The target was a DUF4259 domain-containing protein from Hymenobacter.

Target sequence: MAAWGPYNFDNDDATNFAGDFMNTGSEVMLLEALVAAAEEEAHVEAETALPALAAAEIVAAWRGHPGTDFLPGLLPMVQRLDISDDEELVELAQQAVEAILKDSEPRDMWTENKQLDTWEAAQKDLLARLDAEPNP

Starting nanobody, numbered sequentially along the chain: QVQLQESGGGLVQAGGSLRLSCAASGSISSIRIMGWYRQAPGKQRELVAAIIGKGYTVYANSVKGRFTISRDNAANTVYLQMNSLKPEDTAVYYCNVLVRGRYHTLESYWGQGTQVTVSS

Structure prediction before any mutation:
Amino acid sequence: MAAWGPYNFDNDDATNFAGDFMNTGSEVMLLEALVAAAEEEAHVEAETALPALAAAEIVAAWRGHPGTDFLPGLLPMVQRLDISDDEELVELAQQAVEAILKDSEPRDMWTENKQLDTWEAAQKDLLARLDAEPNP
Amino acid sequence: QVQLQESGGGLVQAGGSLRLSCAASGSISSIRIMGWYRQAPGKQRELVAAIIGKGYTVYANSVKGRFTISRDNAANTVYLQMNSLKPEDTAVYYCNVLVRGRYHTLESYWGQGTQVTVSS
């Protein structure tokens, strides 16, 4: 896992996911990443967790609440998303983030690197932004 | 390599039903998504329905309540049951399968397409 910080775009898996998303703009791509994490009721490996956190950040941005370090190149694609069911997508994103917070390889890594508090705060902020009312 | 065999299209009167099938073969152990897209003349290809992961389903708003996607895991086959068909459902329907490739990418495979024509 190549990461340079605890925020959700500070790693190769997230930036590769973002690159693929800019090329496709697909709701199904977001759903697949989120479903993969949410289905793992036990330990979530980084290769599943990191794309799911990037997907959840995209969902939060789609609802009008991008993180402060959101990739600016993604915003035009996010605004063009045609989402079939926004409440279901948000619920799935929350489930994915909660599974990753509970038990995951990124959680273990930031615990070992003495940055768990920063990483947890980032994910709790993401959950709060997912729960916020949509901002047109 | 994934090979897709589609069947079940045809001509039907409005209000009728059709069932599409798509069987996947080859290197199928890493399939993440199976689904159906459609393309009417002069329009862009659009998602109709997909099954993701262990069974999460998604539908286009235009087909909710009328179409049902299902999967036979033993046969690696996805089905689209299309009820209450309307002339605006007329399109070429494409089976689509996404597999996890190397470096955690999703690779897309498409069927040849099957024509569905709904007459009034």

Every structure and binding effect described here was predicted by computation rather than measured.

The first variant, R32L/I52L/H104S, outperformed the starting design in predicted binding. In CDR1, Arg32 had formed a salt bridge with target Glu32; in a shifted pose, Leu32 lay against target Val35 and Ala36 instead. In CDR2, Leu52 kept the contacts with target Leu31 and Val35 but left Glu32. In CDR3, His104 had touched target Glu47, whereas Ser104 only grazed Glu40. Binder Ile33 traded target Val28 for Leu31 and Val35, binder Tyr56 gained a hydrogen bond to target Glu27, and binder Lys54 lost hold of target Glu39. Better coverage of a nonpolar helix face may explain the gain, though no single swap could be credited. This variant became the baseline.

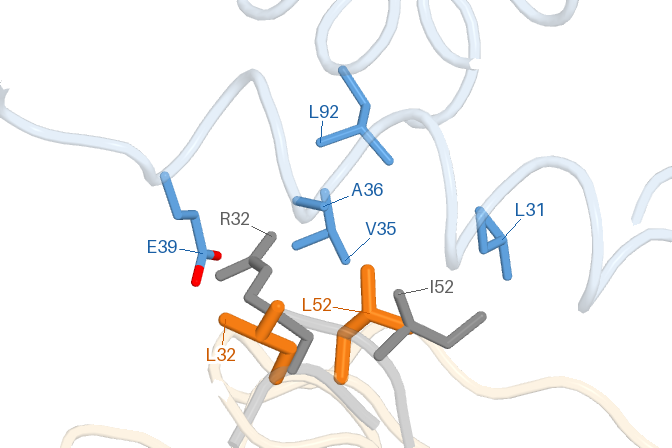
I52L and R32L near target Leu31, Val35 and Ala36, with the old binder laid onto the new pose, old side chains in gray, new ones in orange and target residues in blue. Here and below, any dashes link polar atoms that lie close in one sampled model; the description keeps to bonds found in a majority of the models.

After I33S/T57N/L106V, the binder was predicted to bind far more loosely, and the baseline stood. Binder Ile33 had covered target Leu31, Glu32 and Val35, Thr57 had made a backbone hydrogen bond to target Ser84, and Leu106 had rested on target Ala36. The variant could not be placed reliably, so its contacts were unknown. Shrinking the nonpolar side chains at 33 and 106 plausibly removed needed packing.

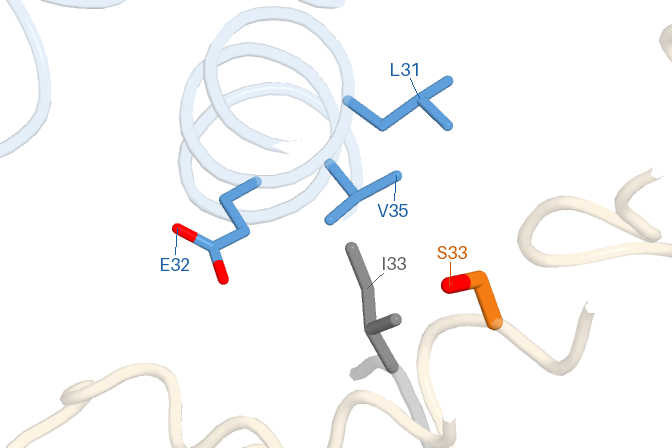
I33S beside target Leu31, Glu32 and Val35.

L32I/Y56W/N96S severely impaired predicted binding and was dropped. Binder Leu32 had met target Val35 and Ala36, while Asn96 in CDR3 had no lasting contact. Binder Tyr56 had nestled among target Glu27, Leu31, Ser84, Asp85, Glu88 and Leu89, hydrogen-bonding to Glu27 and the Asp85 backbone. Tryptophan is bulkier and lacks the hydroxyl, so it may have fitted poorly, but no trustworthy pose emerged to show this.

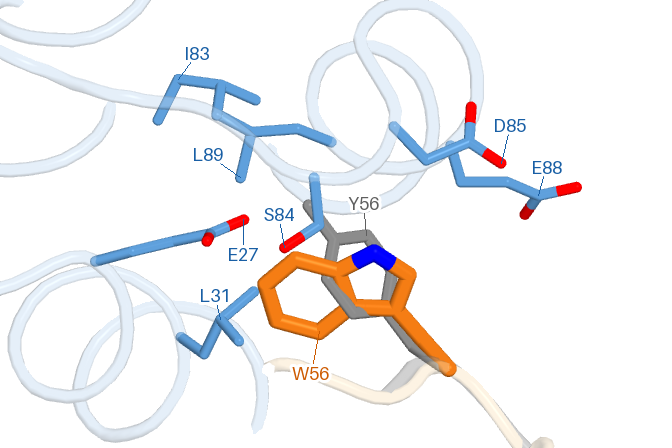
Y56W among target Glu27, Leu31, Asp85 and Leu89, with the variant laid onto the earlier pose.

Our model estimated that I33V/V58D/S104G greatly diminished binding, leaving the baseline in place. The variant's position on the target was uncertain. Valine shortened binder residue 33, and glycine replaced the peripheral Ser104. In CDR2, Val58 had sat against target Glu27 and Val28, where an aspartate would face a like charge and a nonpolar neighbor, a possible source of the loss.

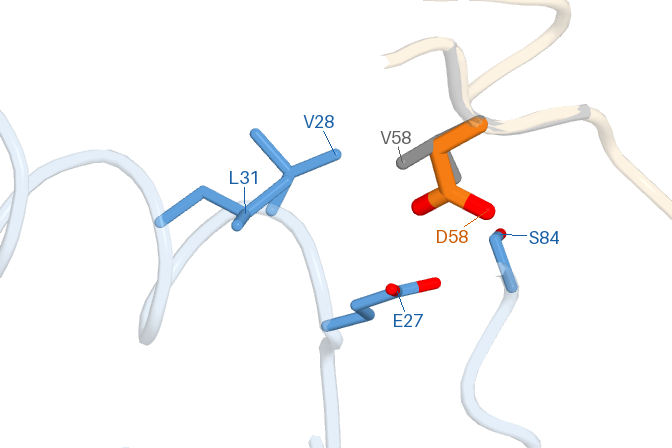
V58D near target Glu27 and Val28, with the variant laid onto the earlier pose.

With L32R/Y56Q/R100E, predicted affinity diminished versus the baseline, which was kept. The binder adopted a different pose, its Arg32 leaving target Val35 and Ala36 for salt bridges with Glu88 and Glu91 and a hydrogen bond to Gln95. Binder Gln56 exchanged the tyrosine's broad network for a hydrogen bond to target Ser84 and contact with Asp86. In CDR3, Arg100 had paired with target Glu40 and hydrogen-bonded to the Ala36 backbone, whereas Glu100 landed near the like charge of target Glu91. The new salt bridges apparently could not offset these changes.

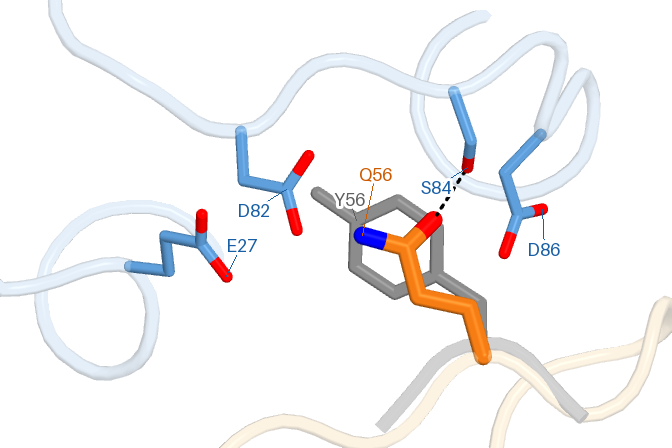
Y56Q near target Glu27, Ser84 and Asp86, with the old binder laid onto the new pose.

The modelled interaction between the target and the K54R variant benefited, and this became the baseline. In CDR2, Lys54 had held no steady contact, but Arg54 formed salt bridges with target Glu39 and Glu88 and a hydrogen bond to Gln95. Since both residues are positive, the gain probably came from geometry: arginine reaches farther, and its flat guanidinium group can engage several acceptors at once.

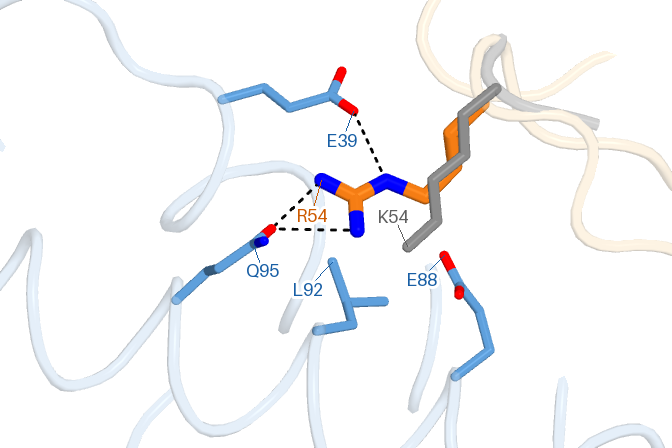
K54R beside target Glu39, Glu88 and Gln95.

I33L/S104G/L106F fell far short of the baseline in predicted binding and was discarded. Binder Leu33 kept target Glu32 but lost Leu31 and Val35, Gly104 made no stable contact, and Phe106 added target Thr48 to Ala36. Elsewhere, binder Leu32 lost target Ala36, Leu52 lost target Leu31, and Arg54 lost its salt bridge to target Glu39. Reshaping residue 33 or enlarging residue 106 may have unsettled the neighboring side chains.

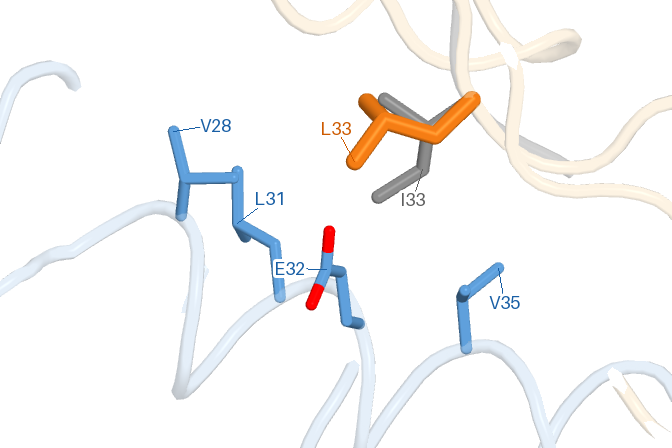
I33L beside target Leu31, Glu32 and Val35.

After T57K, the binder was expected to bind about as before, so Thr57 stayed. Lysine preserved the hydrogen bond to target Ser84, which came from the binder's backbone and needed no particular side chain. The added positive charge found no partner, even on this acidic target.

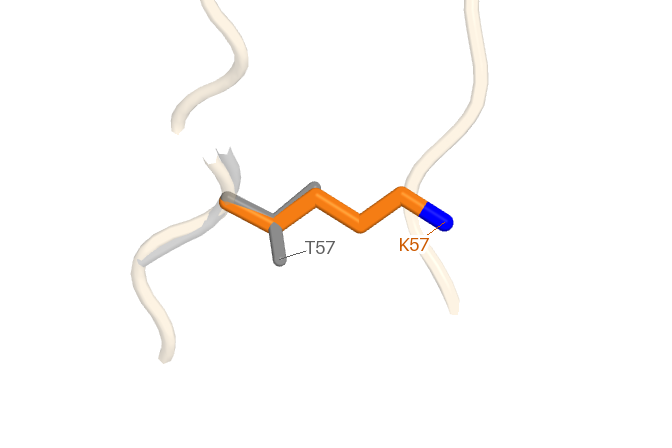
T57K, with no target residue close enough to be drawn.

S104D made no appreciable difference to computed binding and was not adopted. Binder Ser104 had only brushed target Glu40, and Asp104 put a like charge near it. The backbone hydrogen bond from binder Thr57 to target Ser84 also disappeared. Neither change seemed costly; at the interface rim, water may have screened the repulsion.

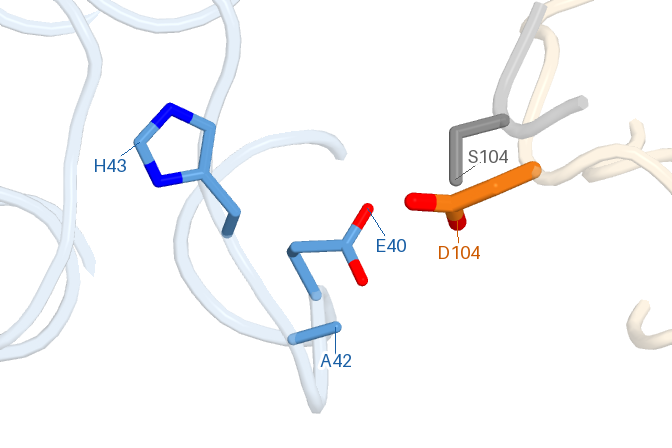
S104D near target Glu40, Ala42 and His43.

Our model estimated that V58F/S104N/L106W sharply diminished binding, and the baseline remained. Binder Val58 had fitted against target Glu27 and Val28, Leu106 against target Ala36, and Ser104 at the margin. Large aromatic rings at 58 and 106 may have crowded the interface, although the complex was too uncertain to reveal any new contacts.

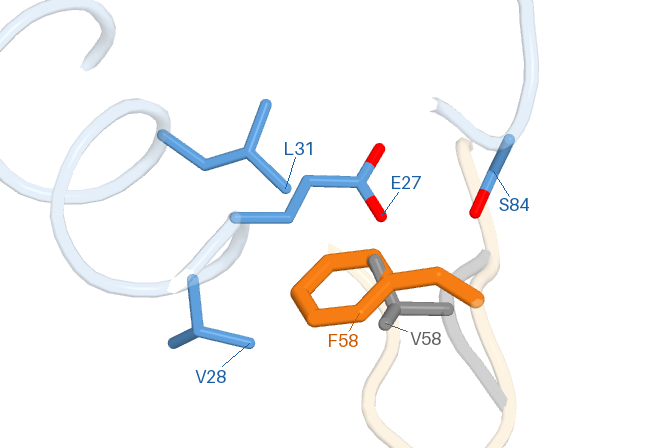
V58F near target Glu27 and Val28, with the variant laid onto the earlier pose.

For Y56W/T57S/L106R, predicted affinity was greatly diminished, and the swaps were set aside. Binder Trp56 touched target Leu31, Asp85, Glu88, Leu89 and Leu92 but made none of the tyrosine's hydrogen bonds. Ser57 scarcely reached target Ser84, while Arg106 retained target Ala36 and hydrogen-bonded to the Glu32 backbone. Binder Leu52 lost target Leu31, Val58 traded target Val28 for Leu31, and framework Lys64 lost its salt bridge to target Asp82. New hydrogen bonds from binder Asn61 and Ser104, to target Asp82 and Thr48 respectively, evidently did not compensate. Losing the tyrosine's polar anchoring was a plausible cause, but was not tested alone.

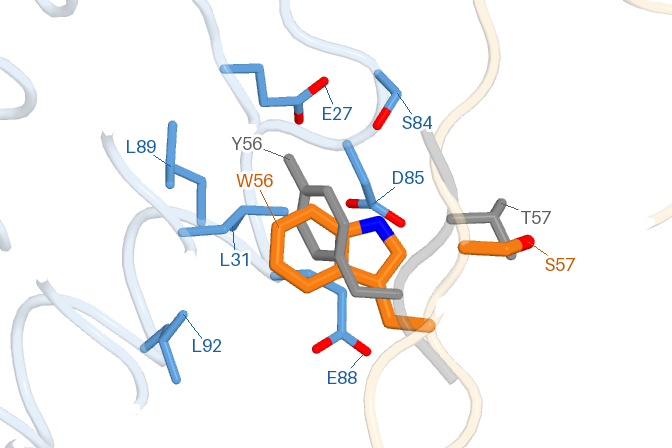
Y56W and T57S near target Glu27, Leu31, Ser84, Asp85 and Leu89.

The computed interaction between the target and the R54N variant suffered badly, so Arg54 was retained. The short, neutral asparagine made only glancing contact with target Glu88, forfeiting the salt bridges and the hydrogen bond to target Gln95. Because lysine had also lacked steady contacts, those bonds may not explain the whole drop; positive charge near this acidic patch perhaps helped in itself.

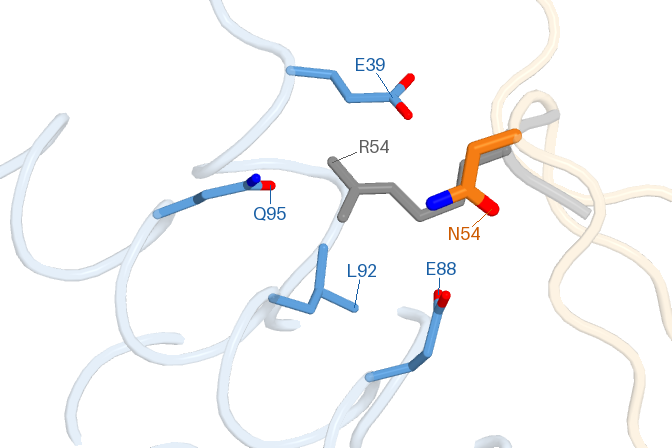
R54N beside target Glu39, Glu88 and Gln95.

Y59N performed like the baseline in the predictions and was not carried forward. Neither tyrosine nor asparagine at this CDR2 position engaged the target consistently, which probably explains why the ring was dispensable.

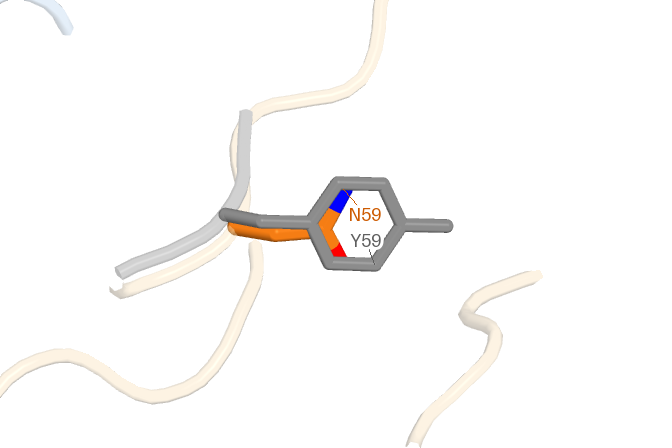
Y59N, with no target residue close enough to be drawn.

After L32I, the binder was predicted to bind more loosely, and Leu32 stayed. Ile32 kept target Val35 but lost Ala36, and the adjacent binder Ile33 lost target Leu31 and Val35. Isoleucine matches leucine in size but branches closer to the backbone, so shape appeared to matter here as well as hydrophobicity.

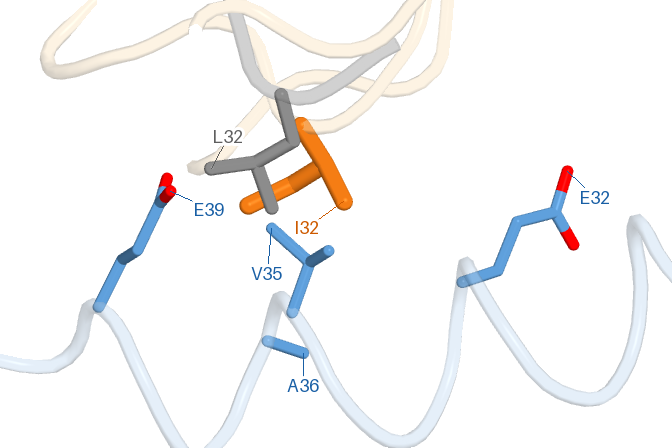
L32I beside target Val35 and Ala36.

L52T greatly impaired modelled binding and was not kept. Binder Thr52 still touched target Leu31 and Val35, but binder Leu32 lost target Val35, and Tyr56 lost its packing against target Glu27 and Ser84. Hydrogen bonds gained from the binder's Tyr59 backbone to target Ser84 and from its Asn61 to target Asp82 did not make up the difference. The smaller, more polar threonine presumably filled this nonpolar spot poorly and gave its neighbors less support.

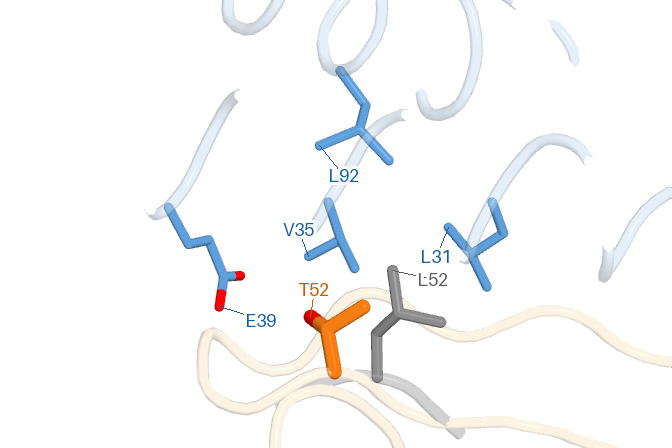
L52T beside target Leu31, Val35 and Leu92.

The best design overall carried R32L/I52L/K54R/H104S. It had a confidently modelled interface and was predicted to bind far better than the starting nanobody.

Final sequence: QVQLQESGGGLVQAGGSLRLSCAASGSISSILIMGWYRQAPGKQRELVAAILGRGYTVYANSVKGRFTISRDNAANTVYLQMNSLKPEDTAVYYCNVLVRGRYSTLESYWGQGTQVTVSS

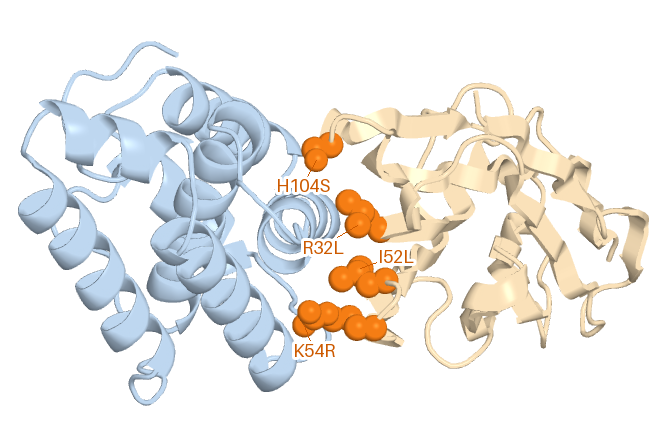
The whole final complex, with the target in pale blue, the binder in pale orange and side chains that differ from the start as orange spheres.

The predictions favored a binder that covered the target's nonpolar helix face at Leu31, Val35 and Ala36 with well-fitted aliphatic side chains: Leu32, Ile33 and Leu52, flanked by Val58 and Leu106. Around that core, they favored the long, positive Arg54 reaching target Glu39, Glu88 and Gln95, and Tyr56 combining ring packing with hydrogen bonds to target Glu27 and Asp85. Binder Lys64 and Arg100 added salt bridges to target Asp82 and Glu40.

Single swaps argued most directly against isoleucine at binder position 32, threonine at 52 and a short, neutral residue at 54. Replacing binder residues 33, 56, 58 or 106, or reversing the charge at 100, was also disfavored, though only in combination with other swaps. Positions 57, 59 and 104 tolerated the single swaps tried. Added positive charge was not enough in itself: the predictions rewarded it where it could reach acidic partners and the nonpolar core stayed intact.